Tuning a nanobody against gamma-butyrobetaine dioxygenase

The starting design is a 123-residue nanobody that lies with its CDR3 loop along a strand of its target, a Planctomycetaceae gamma-butyrobetaine dioxygenase or possibly one domain of it. All structures and binding effects described here are computed, and would need experiments to confirm them.

Target sequence: MSVLPPESIKAQISTQVLEMTWQEQEKPFAIPFRVLRGLCPCAVCVNEMTGVRTYFVDDAPEDIQPEKMELIGNYAVKILWSDGHTTGLYTWEYLKKIQRESQSESQITDAL

Starting nanobody: EVQLVESGGGLVQPGGSLRLSCAASGFKFRLHGMSWVRQAPGKGLEWVAVIDDDGSDKDYVDSVKGRFTISRDNAKKSLYLQMNSLRAEDTAVYYCARVLIYIQGGGWIFDVRGQGTLVTVSS

A model of the two together, with the target as the first chain:
């Protein structure tokens, strides 16, 4: 419960990313819709008994986008996807984990 | 602390014009979409207009299209609503609202609003 909610969330359809601005950050971080959909943590996408993922980024439509978002308490957002998938509940902690793993795969360091 | 302070309301005759302002403080204004919402006496809230963080995307409720213009000045942390050709049904308390979740071309959710400014359109 150490992760604060973001200050803002923007689903940018023109660039196909979800932009999030965390309270301690000056600039937004963007996660592609397809990545976010493929990493859905719900019981349909991840086996509850084994923890093994059964739905992947490559399974997601290339034009996937959020149609609706709902706040769940103060700890998560629920995303209703354009493919009809509505069971995904993304905690702020999980979204930060996705962000960290996405950034750790980058081999390019931003110039100042 | 987050603050939104509306101003510019008043009494105006039908067909008149009014410009509402909203001064924002206590948050990174340039990173948020903003909205005007209104509440007529005894009615629920109605979304009037929305503008994204850089001003490139705007939308309006059908009843005000062509009459109202939303705008923002990120350097001044200010939101505006230009209201032309005012009608009696535009009488309401107008609130400035900060958008938390913005779906481009879709829906939005606000998390903060100001205290409102009253607009009365009457002969």
């Amino acid at each position: 419960m150490s992760v604060l909610p973001p200050e803002s969330i923007k689903a940018q359809i023109s660039t196909q990313v979800l932009e999030m601005t965390w309270q301690e950050q000056e600039k937004p971080f963007a996660i592609p819709f397809r990545v976010l959909r493929g990493l859905c943590p719900c019981a349909v996408c991840v086996n509850e008994m084994t923890g093994v993922r059964t739905y992947f980024v490559d399974d997601a439509p290339e034009d996937i986008q959020p149609e609706k978002m709902e706040l769940i308490g103060n700890y998560a957002v629920k995303i209703l996807w354009s493919d009809g998938h509505t069971t995904g509940l993304y905690t702020w902690e999980y979204l930060k984990k996705i962000q960290r793993e996405s950034q750790s795969e980058s081999q390019i360091t931003d110039a100042l | 602390e987050v603050q939104l302070v509306e101003s510019g309301g008043g009494l105006v005759q039908p067909g008149g014009s009014l410009r509402l302002s909203c001064a924002a403080s206590g948050f990174k204004f340039r990173l948020h979409g903003m909205s005007w919402v209104r509440q007529a006496p005894g009615k629920g809230l109605e979304w009037v207009a929305v503008i994204d963080d850089d001003g490139s995307d705007k939308d309006y409720v059908d009843s005000v299209k062509g009459r109202f213009t939303i705008s923002r000045d990120n350097a001044k942390k200010s939101l505006y609503l230009q209201m032309n050709s005012l009608r009696a049904e535009d009488t309401a308390v107008y609130y400035c609202a900060r958008v938390l979740i913005y779906i481009q071309g879709g829906g939005w959710i606000f998390d903060v609003r100001g205290q409102g400014t009253l607009v009365t359109v009457s002969s």

Residues are numbered sequentially along each chain, without an antibody numbering scheme. In CDR3, Leu100, Tyr102 and Gln104 pair their backbones with that of target Ile9 and Ala11, while the intervening Ile101 and Ile103 rest against a largely nonpolar surface around target Met69. In CDR1, Lys28 and Arg30 form salt bridges with target Glu7 and Glu26, respectively. In CDR2, Asp52 and Asp53 share target Lys10.

Each mutant below changes one binder residue in the best design so far and is compared with that design. A mutation is carried forward only if it improves predicted binding.

The first mutation is Leu31 to Asp in CDR1. The leucine touches target Thr21, and its backbone hydrogen-bonds to target Ser8. This change in the binder is predicted to weaken binding. The mutant cannot be placed reliably on the target, so its contacts are unknown, but a negative charge may be unwelcome near target Glu7 and Glu26.

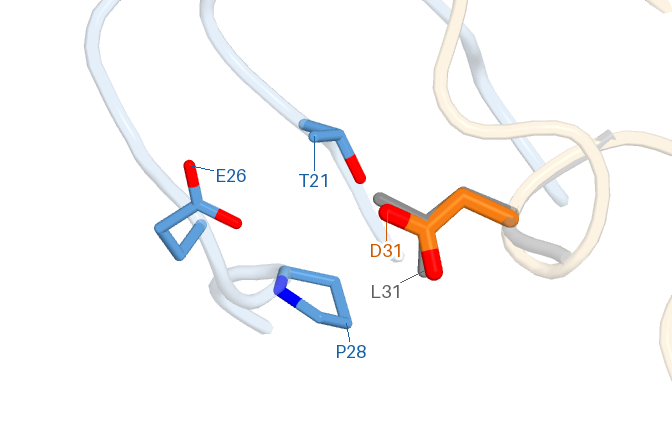
Leu31 to Asp, laid onto the earlier design's pose near target Thr21, Glu26 and Pro28, with the old side chain gray, the new one orange and target residues blue. Throughout, dashed lines are the polar contacts of just the one model drawn; the text goes by what most predictions agree on, which may be fewer bonds.

Leu100 to Phe alters a CDR3 residue that leans on target Leu71 and pairs with the backbone of target Ile9. The mutation is expected to improve binding, and it is kept. Phenylalanine preserves those contacts and also reaches target Pro6, Glu7, Ser8 and Trp92, while binder Ile109 settles against target Leu71. The ring probably fills space that leucine leaves open.

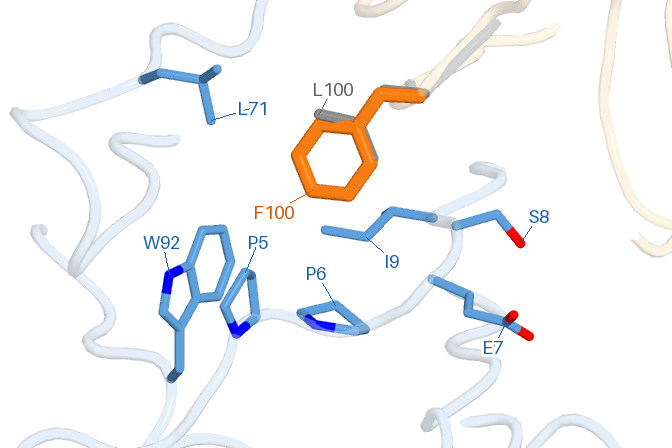
Leu100 to Phe, with target Pro5 through Ile9, Leu71 and Trp92.

Asp53 to Asn removes the charge from a CDR2 residue that forms a salt bridge with target Lys10. Against this target, the mutant is predicted to be about as good a binder as the best design so far, so Asp53 stays. Asparagine hydrogen-bonds to the same lysine, which suggests that a neutral polar partner is enough here.

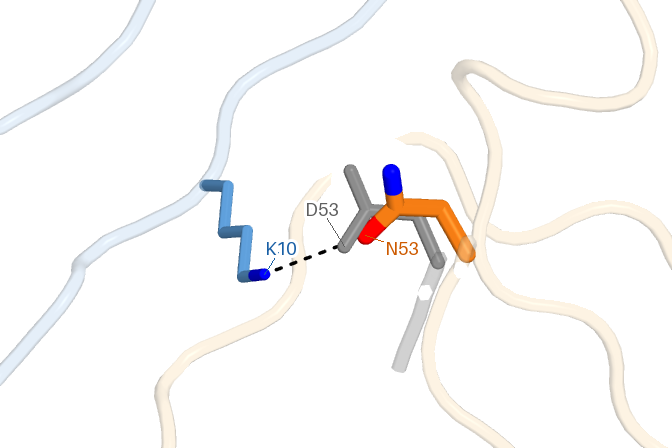
Asp53 to Asn, beside target Lys10.

Lys28 to Asn shortens and neutralizes the CDR1 side chain that pairs with target Glu7. By the model's reckoning, this mutant is a weaker binder than the best design so far. The salt bridge disappears, a backbone hydrogen bond forms with target Glu24, and binder Ile109 meets target Met69. These gains apparently cannot replace a long, positive side chain on an acidic surface.

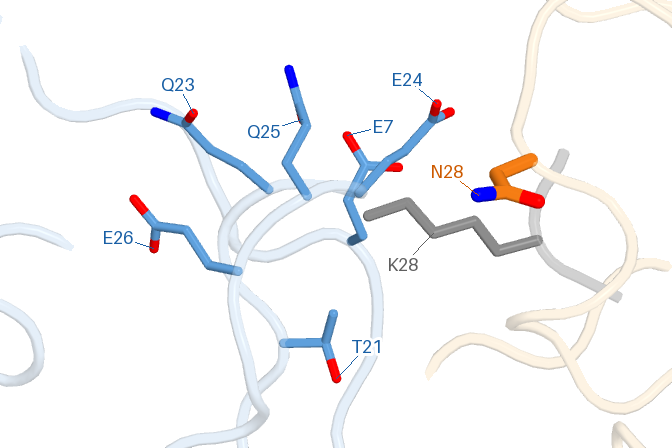
Lys28 to Asn, with target Glu7, Glu24, Glu26 and their neighbors.

Lys28 to Arg offers target Glu7 a different positive group in place of the lysine's amine. The change strengthens computed binding, and Arg28 joins Phe100 in the best design so far. Arginine retains the salt bridge and adds hydrogen bonds to the backbone of target Trp22, Gln23 and Gln25. Its broad guanidinium group can donate in several directions, which likely lets it hold the acid and the adjacent loop together.

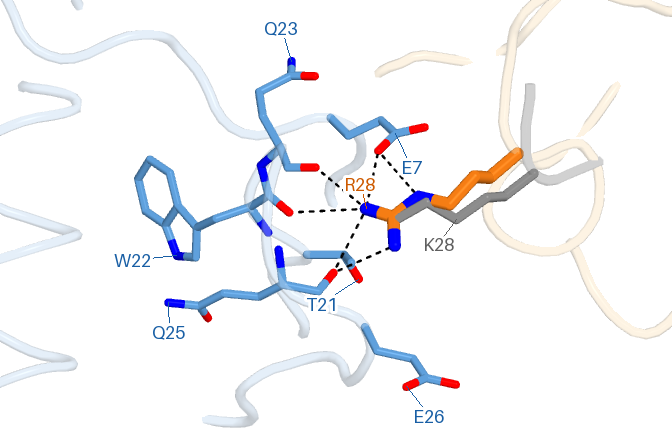
Lys28 to Arg, with target Glu7, Trp22, Gln23 and Gln25 among the residues shown.

Asp53 to Leu puts a nonpolar side chain of similar size where the aspartate meets target Lys10. This is expected to weaken binding greatly. Leucine finds no lasting contact, and although binder Tyr102 now touches target Lys10, binder Leu31 loses its bond to target Ser8 and binder Gln104 its packing against target Gln12. Since asparagine is tolerated, the likely problem is that leucine cannot hydrogen-bond to the lysine.

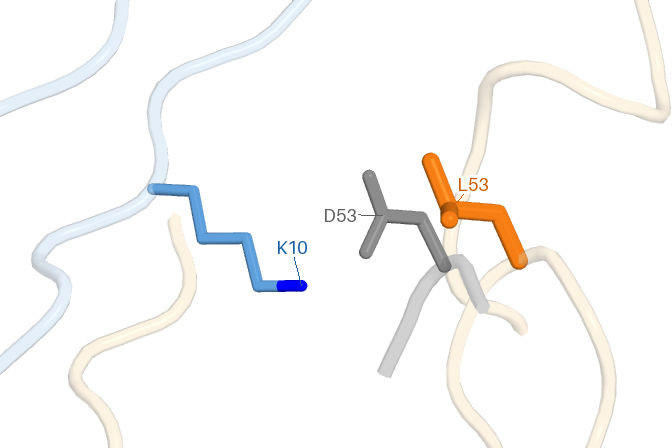
Asp53 to Leu, beside target Lys10.

Phe100 to Arg replaces the ring lying among target Pro6, Glu7, Ser8, Leu71 and Trp92 with a flexible, charged chain. The mutant is modelled as a worse binder for this target than the best design so far. Arginine hydrogen-bonds to the backbone of target Pro6 and Glu7, but the ring's packing is gone, and binder Ile109 leaves target Leu71. New polar bonds seem a poor trade for covering this hydrophobic patch.

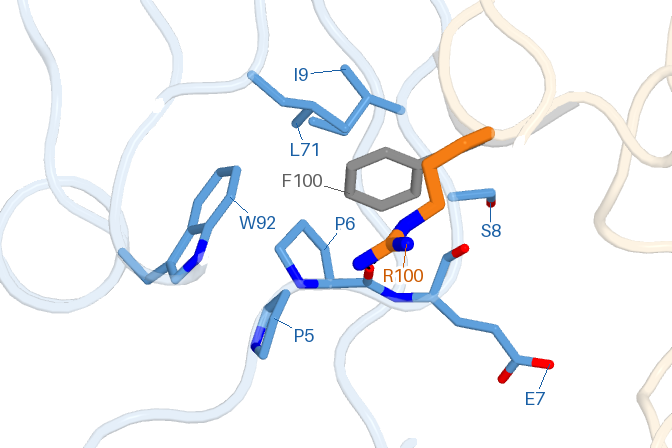
Phe100 to Arg, with target Pro5 through Ile9, Leu71 and Trp92.

Ile101 to Pro changes a CDR3 residue that sits against target Ile9 and Met69. By the model's estimate, this mutant binds far more weakly than the best design so far. No dependable pose emerges to show why. Proline lacks a backbone NH and restricts the chain's shape, so it may distort the stretch that pairs with the target strand, besides removing the isoleucine's packing.

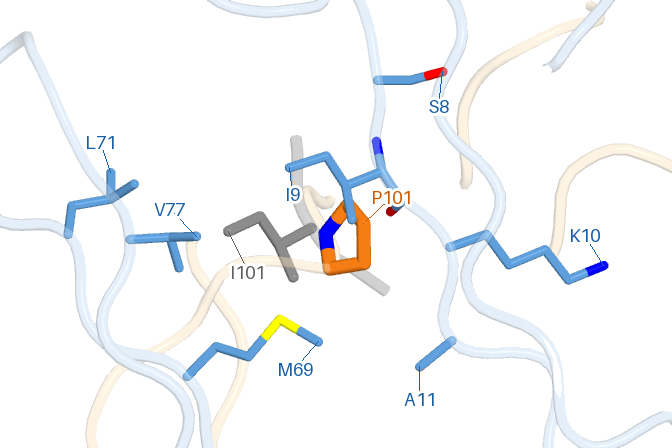
Ile101 to Pro, laid onto the earlier design's pose near target Ser8 through Ala11, Met69, Leu71 and Val77.

Tyr102 to Gln comes at a position whose steady contacts in the best design so far are backbone hydrogen bonds to target Ile9 and Ala11. The mutation sharply weakens predicted binding. Those bonds survive, and the only contact lost is between binder Leu31 and target Ser8, which hardly explains so large an effect. The ring lies against target Lys10 in some of the models and may help steady CDR3.

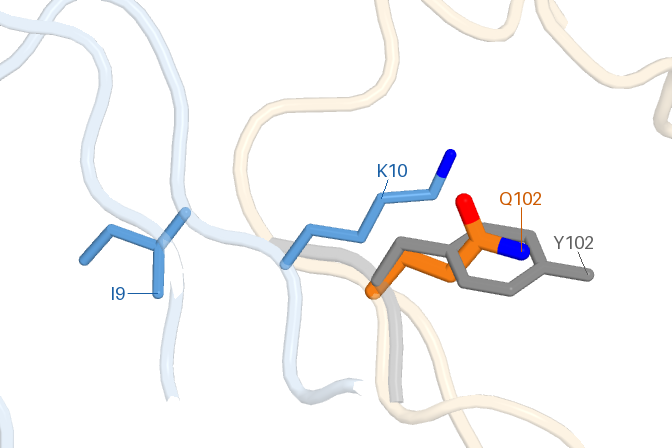
Tyr102 to Gln, with target Ile9 and Lys10.

Arg28 to Pro exchanges the side chain that engages target Glu7 and the backbone of target Trp22, Gln23 and Gln25 for a small, rigid ring. Binding is expected to be much weaker. Proline merely rests against target Glu7 and Glu24. Binder Arg30 and Leu31 also pick up target Glu24, and binder His32 bonds to the backbone of target Glu7, but this rearrangement apparently falls well short of replacing the arginine's charge and hydrogen bonds.

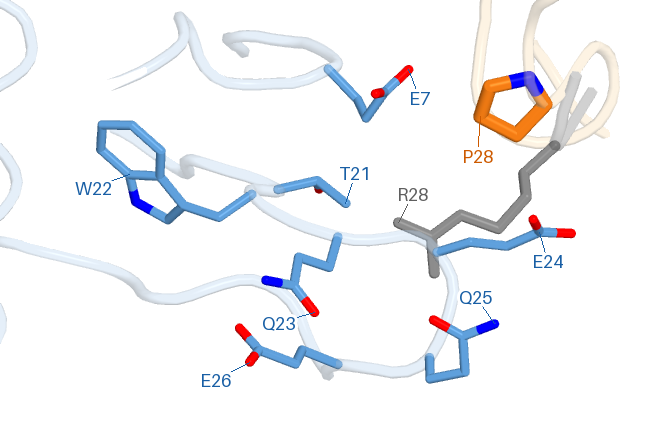
Arg28 to Pro, with target Glu7 and Thr21 through Glu26.

Asp52 to Gln lengthens and neutralizes the other CDR2 partner of target Lys10. For this target, the mutant is predicted to be a worse binder than the best design so far. Glutamine only grazes target Gln12, and the missing salt bridge is the simplest explanation, though the extra length may also matter.

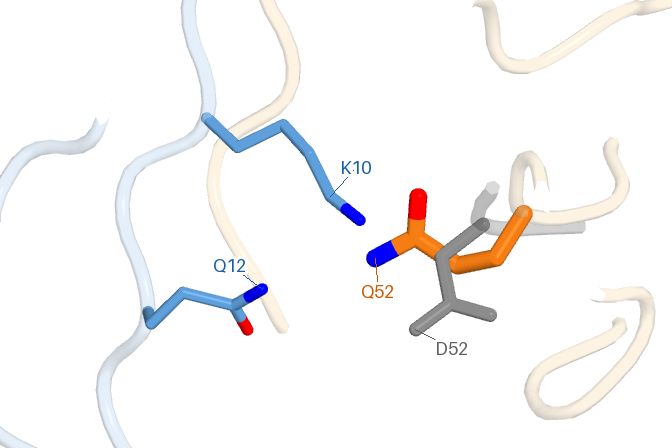
Asp52 to Gln, with target Lys10 and Gln12.

His32 to Tyr enlarges a CDR1 ring that lies against target Glu7 and Ser8. The model rates this mutant a far weaker binder than the best design so far. Tyrosine keeps that packing and adds a hydrogen bond to target Glu7, while binder Tyr102 gains contact with target Lys10, so the contacts do not explain the result. The larger ring may be hard to fit without strain.

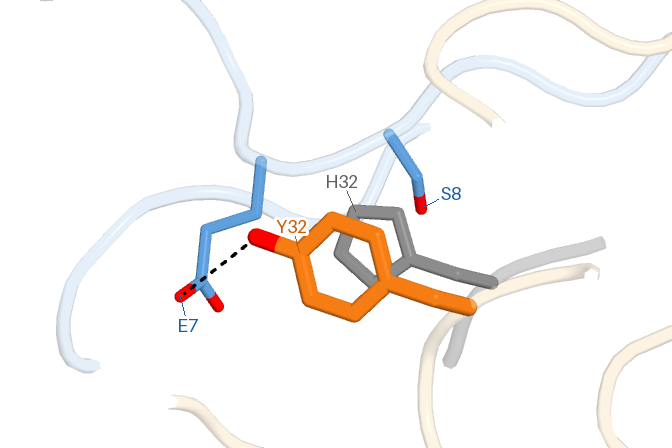
His32 to Tyr, with target Glu7 and Ser8.

Arg28 to Tyr places an aromatic ring where arginine links target Glu7 to the loop around target Gln23. This change greatly weakens modelled binding. The mutant's placement is too uncertain to read contacts from, but like asparagine and proline, tyrosine lacks the positive charge that this site appears to favor.

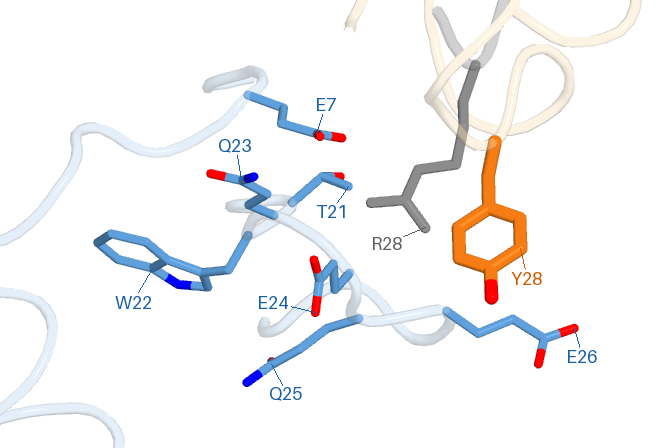
Arg28 to Tyr, with target Glu7 and Thr21 through Glu26.

Gln104 to Tyr alters the end of the paired stretch of CDR3. The glutamine bonds backbone to backbone with target Ala11, lies along target Gln12 and Ile13, and hydrogen-bonds to the main chain of target Ile13 and Ser14. The mutation is expected to weaken binding severely, and it yields no trustworthy pose. A slim amide can both donate and accept hydrogen bonds, in a geometry that a bulky phenol probably cannot copy.

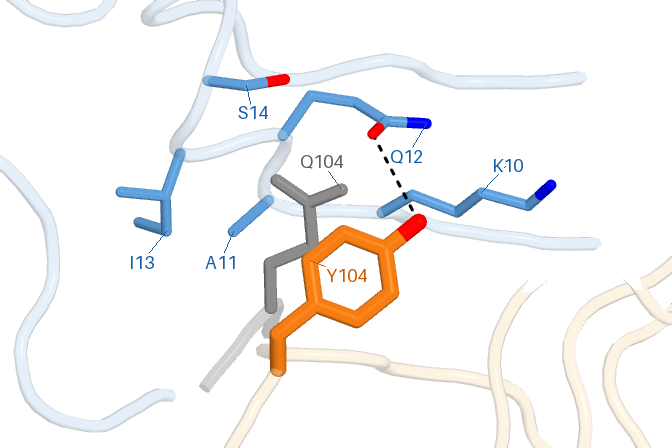
Gln104 to Tyr, with target Lys10 through Ser14.

Phe100 to Trp enlarges the ring that sits between target Pro6 through Ser8 and target Leu71 and Trp92. Against this target, the mutant is computed to be a worse binder than the best design so far. Tryptophan still touches target Leu71 and Trp92, reaches target Pro5 and hydrogen-bonds to the backbone of target Pro6 and Glu7, but it gives up the packing along target Pro6 through Ser8. Phenylalanine seems to match the shape of this site more closely.

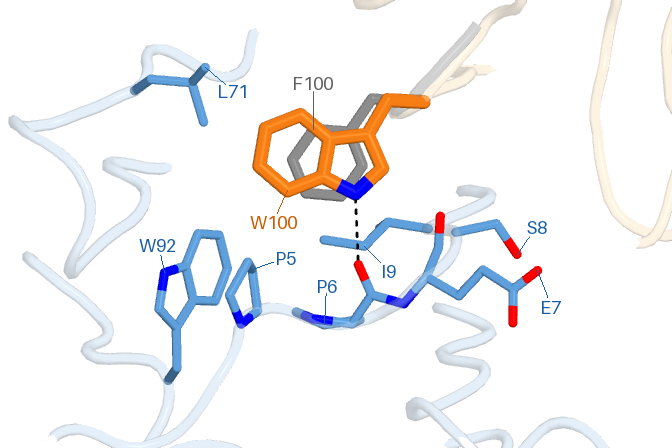
Phe100 to Trp, with target Pro5 through Ile9, Leu71 and Trp92.

Tyr102 to Arg brings a positive charge to the residue whose backbone pairs with target Ile9 and Ala11. By the model's reckoning, the mutant is a weaker binder than the best design so far. The pairing holds, binder Arg28 gains a salt bridge with target Glu26, and binder Ile103 touches target Ile13, so the contacts again offer no clear cause. Together with the glutamine mutant, this suggests that the tyrosine side chain itself matters.

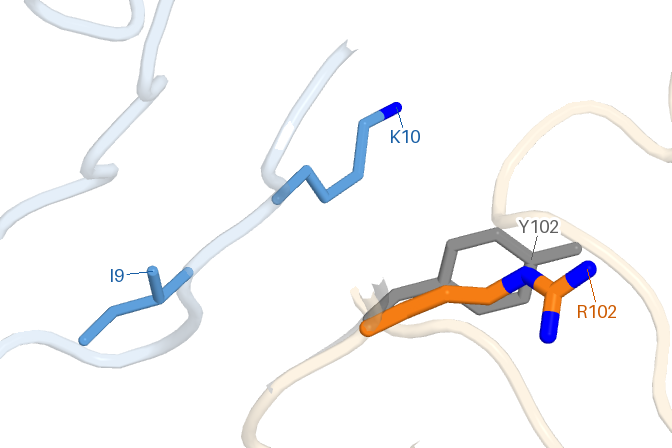
Tyr102 to Arg, with target Ile9 and Lys10.

Leu31 to Asn puts a neutral amide at the position that contacts target Thr21 and Ser8. The change leaves predicted binding about as it is, and Leu31 stays. Asparagine maintains those contacts and also touches and hydrogen-bonds to target Glu7. Because it is nearly the same shape as aspartate, the earlier setback at this position probably comes from the negative charge.

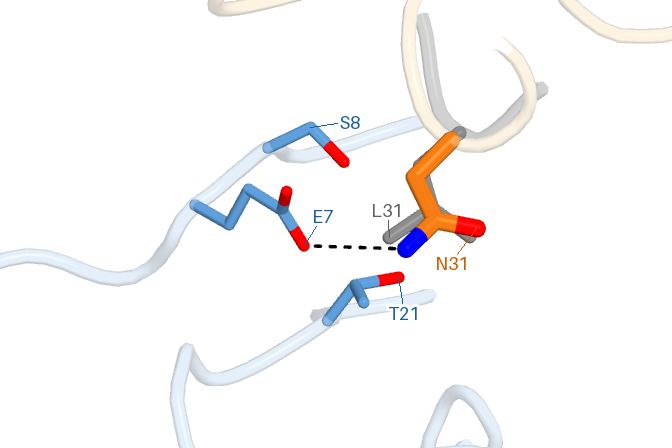
Leu31 to Asn, with target Glu7, Ser8 and Thr21.

Asp52 to Glu keeps the charge that pairs with target Lys10 and moves it one carbon farther out. The mutation is expected to weaken binding. The salt bridge persists and binder Arg28 gains one with target Glu26, but binder Leu31 loses its backbone bond to target Ser8. Glutamate and glutamine both fall short, so aspartate's short reach may be what lets the binder sit properly.

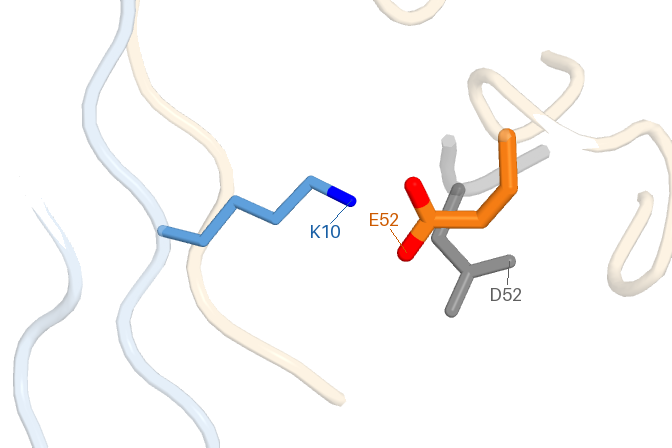
Asp52 to Glu, beside target Lys10.

Gly107 to Pro changes a CDR3 residue that makes no lasting contact with the target. The mutant is predicted to be a better binder than the best design so far, and the mutation is kept. Proline rests against target Lys68. Binder Arg28 adds a salt bridge with target Glu26 and binder Tyr102 meets target Lys10, while binder Ile103 lets go of target Met69. Besides adding contact, a proline outside the paired stretch may stiffen the loop in a shape that suits the target.

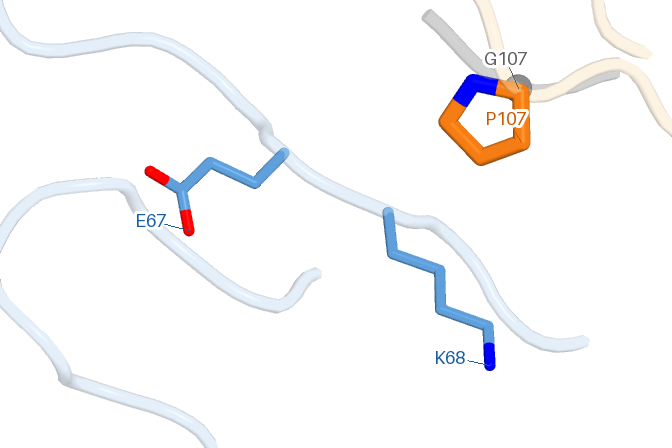
Gly107 to Pro, with target Glu67 and Lys68.

The best design overall combines Lys28 to Arg, Leu100 to Phe and Gly107 to Pro. It is predicted to bind far better than the starting design, and its interface is modelled with confidence.

Final nanobody: EVQLVESGGGLVQPGGSLRLSCAASGFRFRLHGMSWVRQAPGKGLEWVAVIDDDGSDKDYVDSVKGRFTISRDNAKKSLYLQMNSLRAEDTAVYYCARVFIYIQGGPWIFDVRGQGTLVTVSS

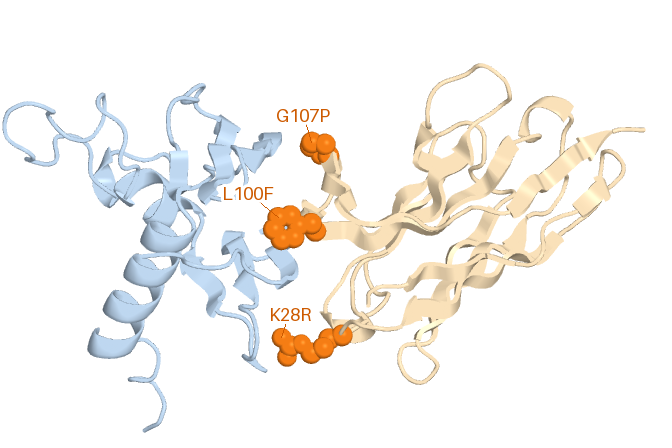
The final complex, with the target pale blue, the binder pale orange and the side chains that differ from the start as orange spheres.

For this target, the predictions favor a CDR3 that pairs its backbone with the strand at target Ile9 and Ala11. Along that stretch of the binder, they prefer phenylalanine at 100 to leucine, tryptophan or arginine for covering target Leu71 and Trp92. They also favor keeping the hydrophobic Ile101, the aromatic Tyr102 and the hydrogen-bonding Gln104. Proline helps at 107, beyond the paired stretch, and is very costly at 101, within it.

On either side, the predictions favor complementing the target's charges. Binder position 28 does best with a positive side chain, especially arginine, facing target Glu7 and Glu26 alongside binder Arg30. Target Lys10 is best met by a short aspartate at binder position 52 and a hydrogen-bond acceptor, aspartate or asparagine, at 53. Binder position 31 accepts leucine or asparagine. The changes to avoid, by these estimates, are a neutral residue at 28, a negative charge at 31, a longer side chain at 52, a nonpolar one at 53, and a bulky tyrosine in place of His32 or Gln104.